The target was an AsnC/Lrp ligand-binding domain-containing transcription regulator from Rickettsia, possibly just one domain of it: MKKKENEQIYKTAFQGLSYIVIRFKKIDFDIILPFIKKFINLDKSCVHIYTDSFLVNIAIMIPELREKVIPFLKKTKSPYLKEIQALNH

The starting binder was a nanobody (VHH): QVQLQESGGGLVQAGGSLRLSCAASGSIFGLNLMGWYRQAPGKQREFVAISLGDVIQYAGSVKGRFTISRDNAKNTVYLQMNSLEPEDTAVYYCNVMKDAKRYWGQGTQVTVSA

Structure prediction before any mutation:
Amino acid sequence: MKKKENEQIYKTAFQGLSYIVIRFKKIDFDIILPFIKKFINLDKSCVHIYTDSFLVNIAIMIPELREKVIPFLKKTKSPYLKEIQALNH
Amino acid sequence: QVQLQESGGGLVQAGGSLRLSCAASGSIFGLNLMGWYRQAPGKQREFVAISLGDVIQYAGSVKGRFTISRDNAKNTVYLQMNSLEPEDTAVYYCNVMKDAKRYWGQGTQVTVSA
Repeated sequence: MKKKENEQIYKTAFQGLSYIVIRFKKIDFDIILPFIKKFINLDKSCVHIYTDSFLVNIAIMIPELREKVIPFLKKTKSPYLKEIQALNH
Repeated sequence: QVQLQESGGGLVQAGGSLRLSCAASGSIFGLNLMGWYRQAPGKQREFVAISLGDVIQYAGSVKGRFTISRDNAKNTVYLQMNSLEPEDTAVYYCNVMKDAKRYWGQGTQVTVSA
């Protein structure tokens, strides 16, 4: 794994995607899924943290995707997992 | 880096109202998840209300009584608490998620007397 790839590029990309989710409340989950799987398991750098933050934003903004996102939040041990699970009730 | 400062807590009789404020520093707002949490003595901290974009969600126990709002120009989030009950007594914390990190204020005490 290329640990020296620019973490700022990953941060900026996920922040941009989060902006789109928050603004438009839409995202094609099937298109982003391979990227989620790739980046959720990267090194303990900030990349997986931005992937988690993006998933949290999806779960809040797009209820239809919440159940698809929860397994990934469990895998990351997201600090927002309990809040997201509470929204399902 | 985000710093949060809560205010507006105090002592109020049951049935009364309080308005909490949380002033945030740093380059955020509107696009960051913000929320209110509370912790009563001897209990686990619990979710009260969250706001992200134009979506707002409440814990069931406060729905209809509490209202979260934001003033993006002032980098401030509010919690209007109406019809307060003794069970609402807790330290209330403001929270922001930025860059997948949770930032907390120091909390403001709310005490509701019977």

The site was mostly helical. The target offered nonpolar side chains such as Ile22, Ile60, Met61 and Leu87, the aromatic Tyr50 and Tyr80, and polar or charged groups including Lys25, Ser53, Asn57 and Glu83. The nanobody met them with all three CDRs and with framework residues Tyr37 and Phe47. Numbering is sequential along each chain and follows no antibody scheme, and all substitutions are in the binder. The structures were modeled rather than measured, so every effect on binding is a prediction.

## Variant 1: L33D and I50V

Per the model, L33D with I50V probably lowered affinity sharply. The binder's Leu33 (CDR1) had rested against the target's Ile60 and Tyr80, and its Ile50 (CDR2) against Ile60. The variant could not be placed reliably, so its contacts were unknown. A carboxylate on this nonpolar patch was a plausible cause, though the shorter valine may have contributed.

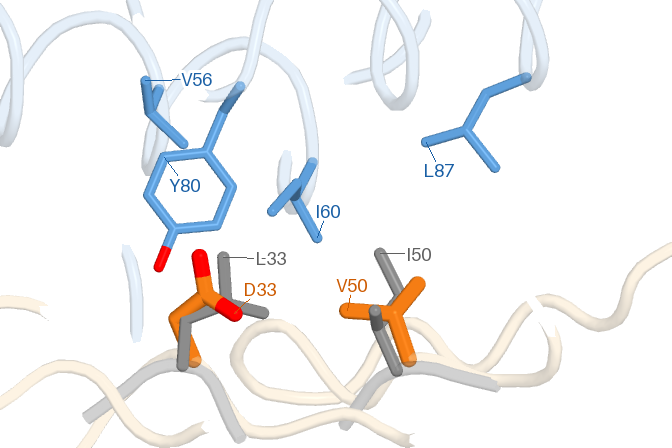
L33D and I50V laid onto the earlier design's pose near Val56, Ile60, Tyr80 and Leu87, with old side chains gray, new ones orange and target residues blue. Each close-up shows one of several predicted models, with close polar atoms joined by dashes; the discussion ignores those that don't recur across predictions.

## Variant 2: Q57R

According to the prediction, the Q57R variant bound about as well as the running best. Arginine kept this CDR2 position's contact with the target's Leu87 but brought a positive charge near its Arg66. Binder Phe47 also picked up target Ala86. Any gains and costs apparently balanced, and the substitution was not kept.

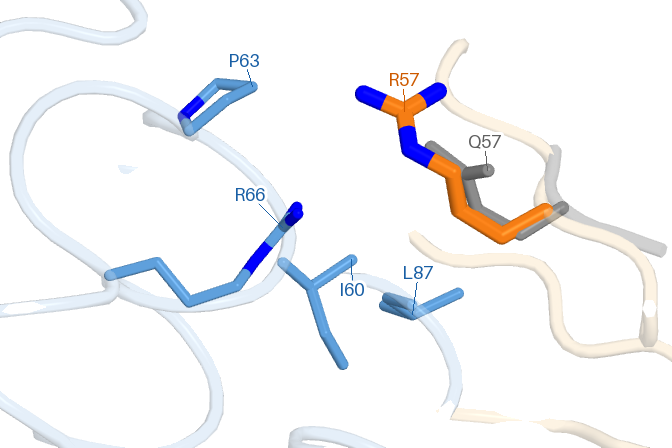
Q57R beside the target's Ile60, Pro63, Arg66 and Leu87.

## Variant 3: K101Q

Here K101Q kept predicted binding steady. Neither side chain at this CDR3 position touched the target consistently, which probably explained the indifference. A hydrogen bond appeared between binder Gln44 and target Lys82 without evident benefit, and the starting design stayed in place.

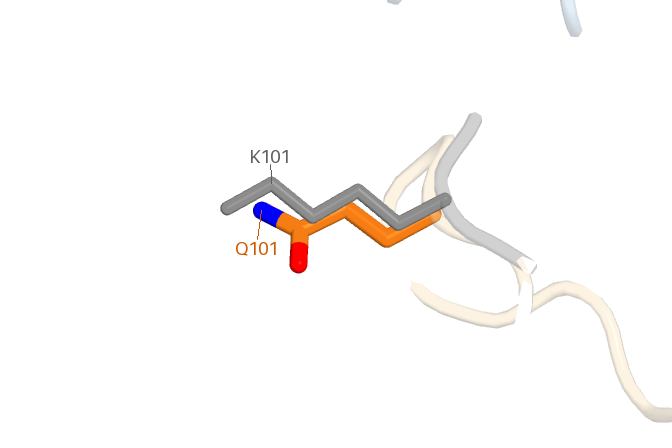
K101Q, with no target residue close enough to draw.

## Variant 4: L52F and G53A

For L52F with G53A, predicted binding moved steeply downward. In CDR2, Leu52 had nestled among the target's Ile22, Asn57, Ile60 and Met61, while Gly53 grazed Ile22. The model found no dependable pose for the variant. The ring may have fitted poorly, or the loop may have needed glycine's backbone freedom; the pair could not separate these possibilities.

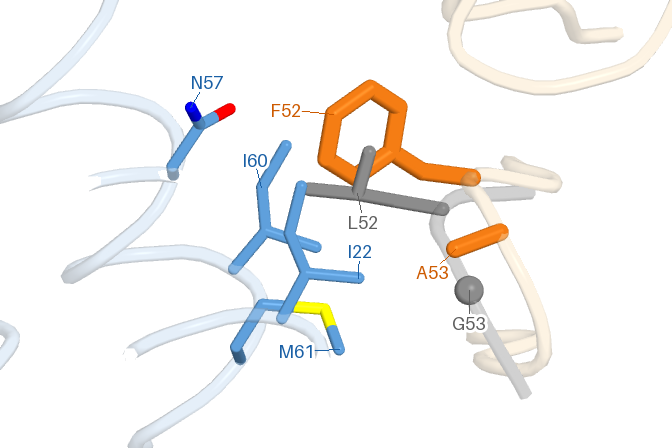
L52F and G53A near the target's Ile22, Asn57, Ile60 and Met61.

## Variant 5: G30S and L31D

G30S with L31D seemed to help binding in the model. In CDR1, Ser30 gave up glycine's faint contact with the target's Ile22, and Asp31 stayed against Ile22 but lost leucine's contact with target Tyr19. The bond from binder Gln44 to target Lys82 reappeared, though it had not helped variant 3. These contacts did not explain the gain; polar residues may simply have suited the edge of the interface. Both substitutions were carried forward in the new running best.

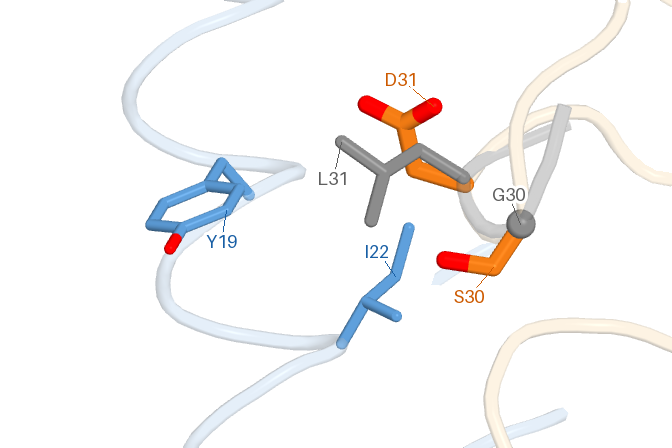
G30S and L31D beside the target's Tyr19 and Ile22.

## Variant 6: L33I and V55I

When introduced together, L33I and V55I severely impaired predicted binding. Ile33 still met the target's Ile60 and Tyr80, and Ile55 in CDR2 added target Lys25 to valine's contact with Met61. However, binder Ile50 shifted from target Ile60 to Glu83, and the bond from Gln44 to target Lys82 disappeared. Altered branching or extra bulk may have disturbed the fit around Ile60, with neither substitution singled out.

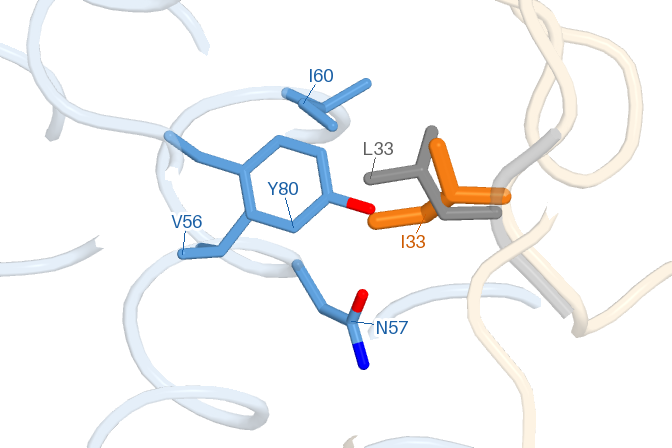
L33I near the target's Val56, Asn57, Ile60 and Tyr80.

## Variant 7: Q57R

Per the model, Q57R, now on the running best from variant 5, probably left affinity unchanged. Arginine again preserved the contact with the target's Leu87 and sat near the like charge of its Arg66. It was tolerated but not adopted.

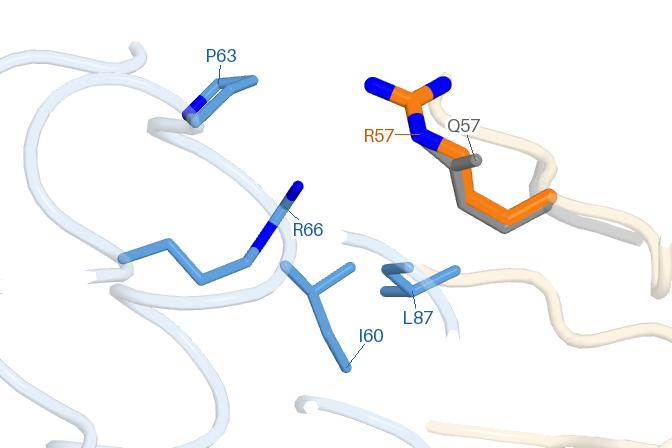
Q57R with the target's Ile60, Pro63, Arg66 and Leu87.

## Variant 8: K101Q

The K101Q variant was predicted to bind no differently from the running best. Glutamine brushed the target's Ile49, whereas lysine had no stable partner. So light a touch apparently counted for little, and Lys101 stayed.

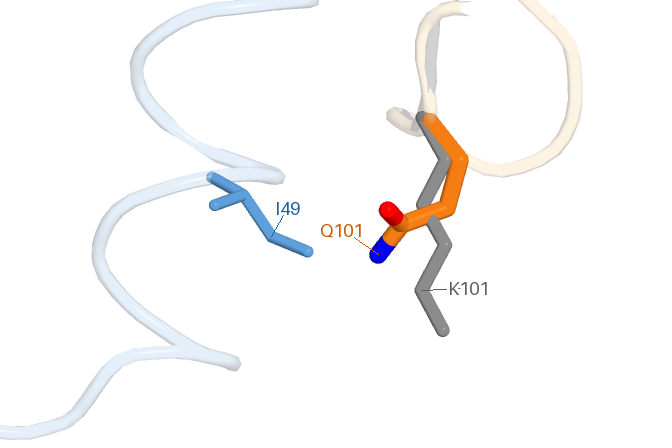
K101Q near the target's Ile49.

## Variant 9: I50L

Here I50L left predicted binding essentially level. Leucine lay against the target's Ile60 just as isoleucine had, suggesting that either nonpolar isomer could cover this spot. The running best kept Ile50.

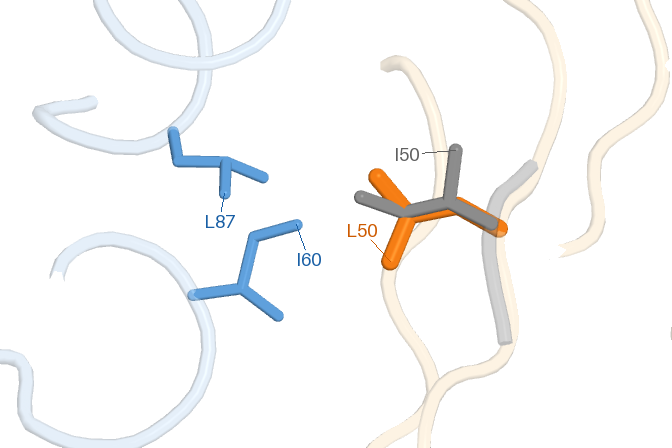
I50L beside the target's Ile60 and Leu87.

## Variant 10: G53D and V55A

With G53D and V55A, predicted binding fell a long way. Binder Asp53 pressed on the target's Ile22, which glycine had only skimmed, and formed a salt bridge with its Lys25. Ala55 still reached target Met61. The contacts alone looked favorable and did not explain the loss. Replacing glycine may have strained CDR2, or alanine may have covered Met61 too thinly.

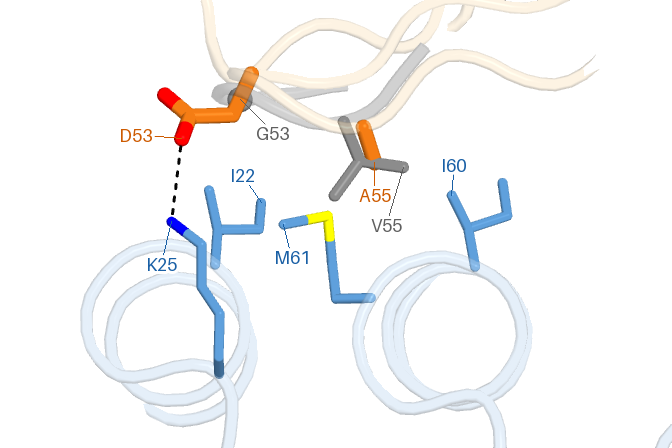
G53D and V55A near the target's Ile22, Lys25, Ile60 and Met61.

## Variant 11: D54Y

D54Y appeared to hurt predicted binding badly. Asp54 in CDR2 had formed a salt bridge with the target's Lys25, which the neutral tyrosine scarcely reached. Because this substitution came alone, it was good evidence that the charge pair mattered, although the ring's bulk could have added to the cost.

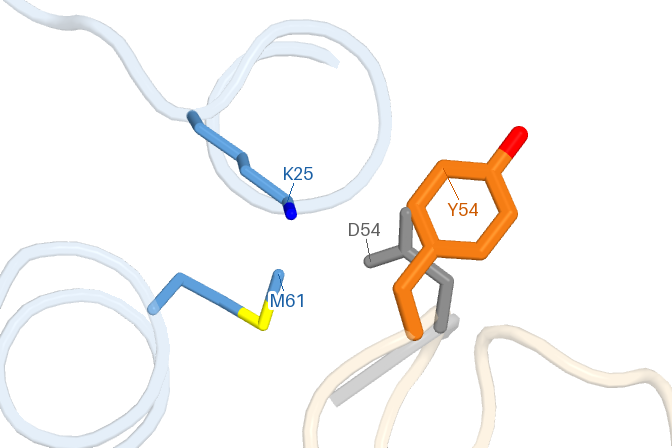
D54Y beside the target's Lys25 and Met61.

## Variant 12: R102H

Introduced into CDR3, R102H impaired modeled binding. Arg102 had lain along the target's Pro79 and Tyr80, hydrogen-bonded to the Pro79 backbone and formed a salt bridge with Glu83. Histidine kept the packing and gained a hydrogen bond to Tyr80, but lost the backbone bond and the bridge. Shorter and mostly uncharged, it probably could not replace arginine's reach or charge.

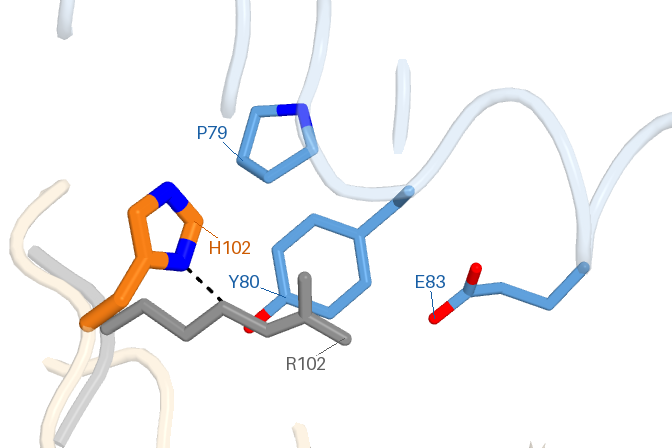
R102H among the target's Pro79, Tyr80 and Glu83.

## Variant 13: M97R

Per the model, M97R probably boosted affinity. Met97 in CDR3 had rested on the target's Ser53 and Tyr80. Arginine retained that packing and added hydrogen bonds to the target's Ser53 backbone and Asn57, while binder Arg102 gained one to Tyr80. A long chain ending in hydrogen-bond donors seemed to suit this partly polar surface better than methionine. This variant became the running best.

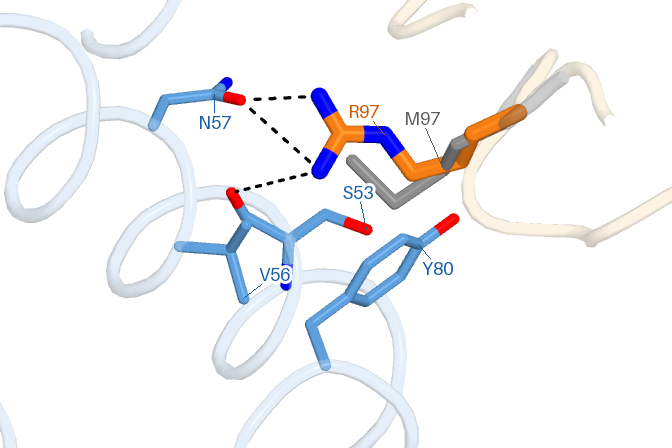
M97R beside the target's Ser53, Val56, Asn57 and Tyr80.

## Variant 14: L52I

According to the prediction, the L52I variant bound worse than the running best. Isoleucine held on to the target's Ile22 and Ile60 but lost leucine's contacts with Asn57 and Met61. The two side chains are the same size, so the loss pointed to shape: branching nearer the backbone probably left part of the pocket unfilled.

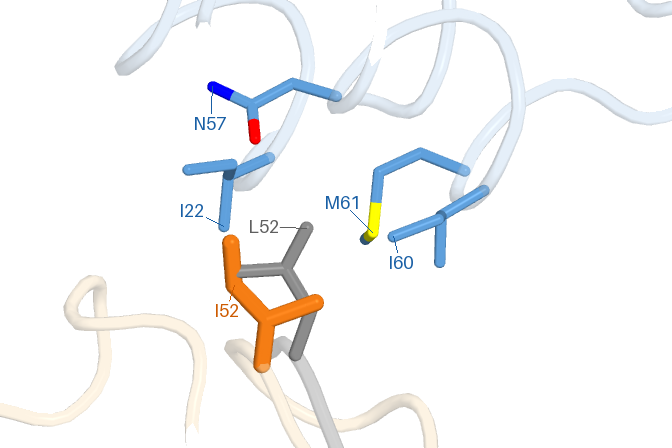
L52I among the target's Ile22, Asn57, Ile60 and Met61.

## Variant 15: L52W and Q57Y

Here L52W with Q57Y lowered predicted binding greatly. Trp52 touched the same target residues as leucine. Binder Tyr57 kept target Leu87, added packing against Ile60, and hydrogen-bonded to the Ile60 backbone and Arg66. Meanwhile, binder Arg97 stopped packing against target Ser53. The large rings may have nudged the binder out of its seat despite the new bonds, though their separate effects were unknown.

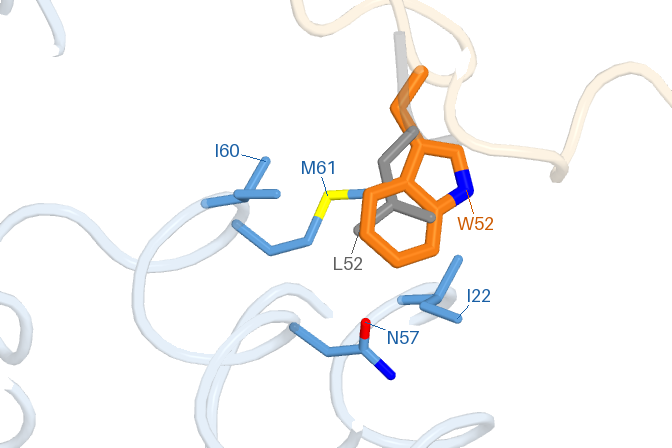
L52W against the target's Ile22, Asn57, Ile60 and Met61.

## Variant 16: A100D

For A100D, predicted binding moved neither up nor down appreciably. In the running best, Ala100 in CDR3 touched the target's Ile49 and Tyr50. Aspartate kept Tyr50 and traded Ile49 for packing and a hydrogen bond with target Ser53. The exchange appeared even, and alanine was retained.

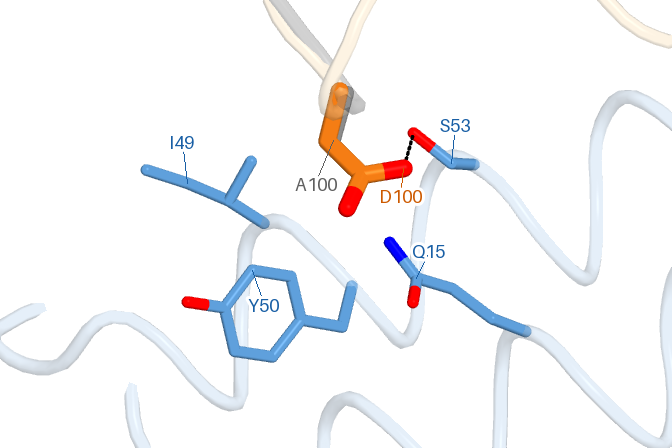
A100D near the target's Gln15, Ile49, Tyr50 and Ser53.

## Variant 17: L52W and A100Y

L52W with A100Y seemed to hurt binding heavily in the model. Trp52 again kept leucine's partners, and Tyr100 added the target's Lys11 and Ser53 to alanine's contacts, so lost contacts did not explain the result. Tryptophan was shared with variant 15, making crowding at binder position 52 the likelier cause, although L52W was never tested alone.

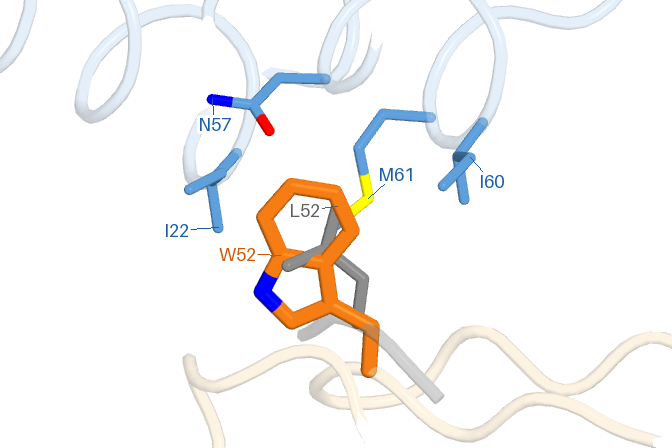
L52W beside the target's Ile22, Asn57, Ile60 and Met61.

## Variant 18: A100P

Placed in this binder, A100P had no clear effect on predicted binding. Proline kept the target's Ile49 and let go of its Tyr50, while binder Asp99 gained a hydrogen bond to target Ser53. The loop apparently accepted the stiffer residue without benefiting, and the running best stood.

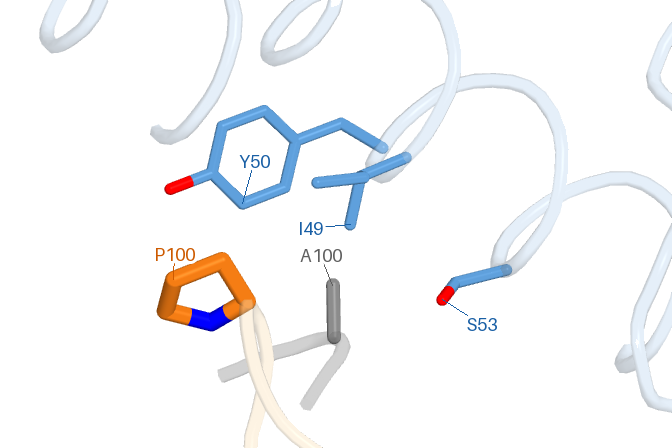
A100P near the target's Ile49, Tyr50 and Ser53.

## Variant 19: Q57L and R97M

Per the model, Q57L with R97M probably reduced affinity by a wide margin. Leu57 preserved glutamine's contact with the target's Leu87, and binder Asp31 regained a touch on target Ile22. Met97 still rested on the target's Ser53 and Tyr80, but the hydrogen bonds to the Ser53 backbone and Asn57 were gone. Undoing the gain of variant 13 likely accounted for part of the loss, and Q57L may have added to it.

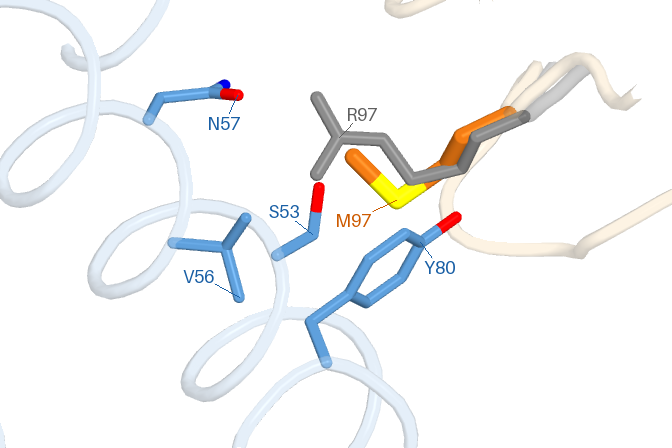
R97M beside the target's Ser53, Val56, Asn57 and Tyr80.

## The final design

The best design overall was variant 13, carrying G30S, L31D and M97R: QVQLQESGGGLVQAGGSLRLSCAASGSIFSDNLMGWYRQAPGKQREFVAISLGDVIQYAGSVKGRFTISRDNAKNTVYLQMNSLEPEDTAVYYCNVRKDAKRYWGQGTQVTVSA

It was predicted to bind far better than the starting nanobody, with moderate confidence in the modeled interface.

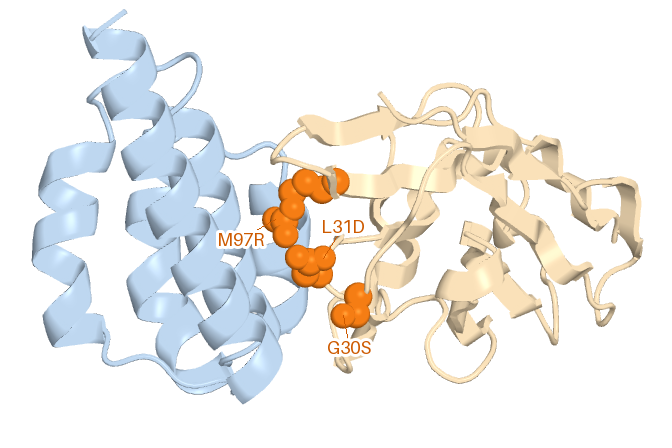
The whole final complex, with the target pale blue, the binder pale orange and side chains that differ from the start as orange spheres.

## What the target wants

The predictions favored an aliphatic core around the target's Ile22, Ile60 and Met61, supplied by binder Leu33, Ile50, Leu52 and Val55. Position 52 did best with leucine, while position 50 accepted leucine or isoleucine. Leu33, Gly53 and Val55 were replaced only in pairs of substitutions, all unfavorable, so keeping them was the cautious choice.

Around that core, the model favored well-placed polar groups: binder Asp54 opposite target Lys25, Arg97 donating hydrogen bonds to the target's Ser53 backbone and Asn57, and Arg102 engaging its Pro79, Tyr80 and Glu83. Framework Tyr37 and Phe47 also met target Glu83 but were never varied. Ser30 and Asp31 were favored as a pair. There was latitude, without predicted gain, for arginine at binder position 57, aspartate or proline at 100, and glutamine at 101.

The predictions argued against removing the charges at binder positions 54, 97 and 102 and, less directly, against aspartate at 33 or aromatic bulk at 52. Several variants added contacts and still fared far worse in the model, so a close fit appeared to matter more than touching more of the target.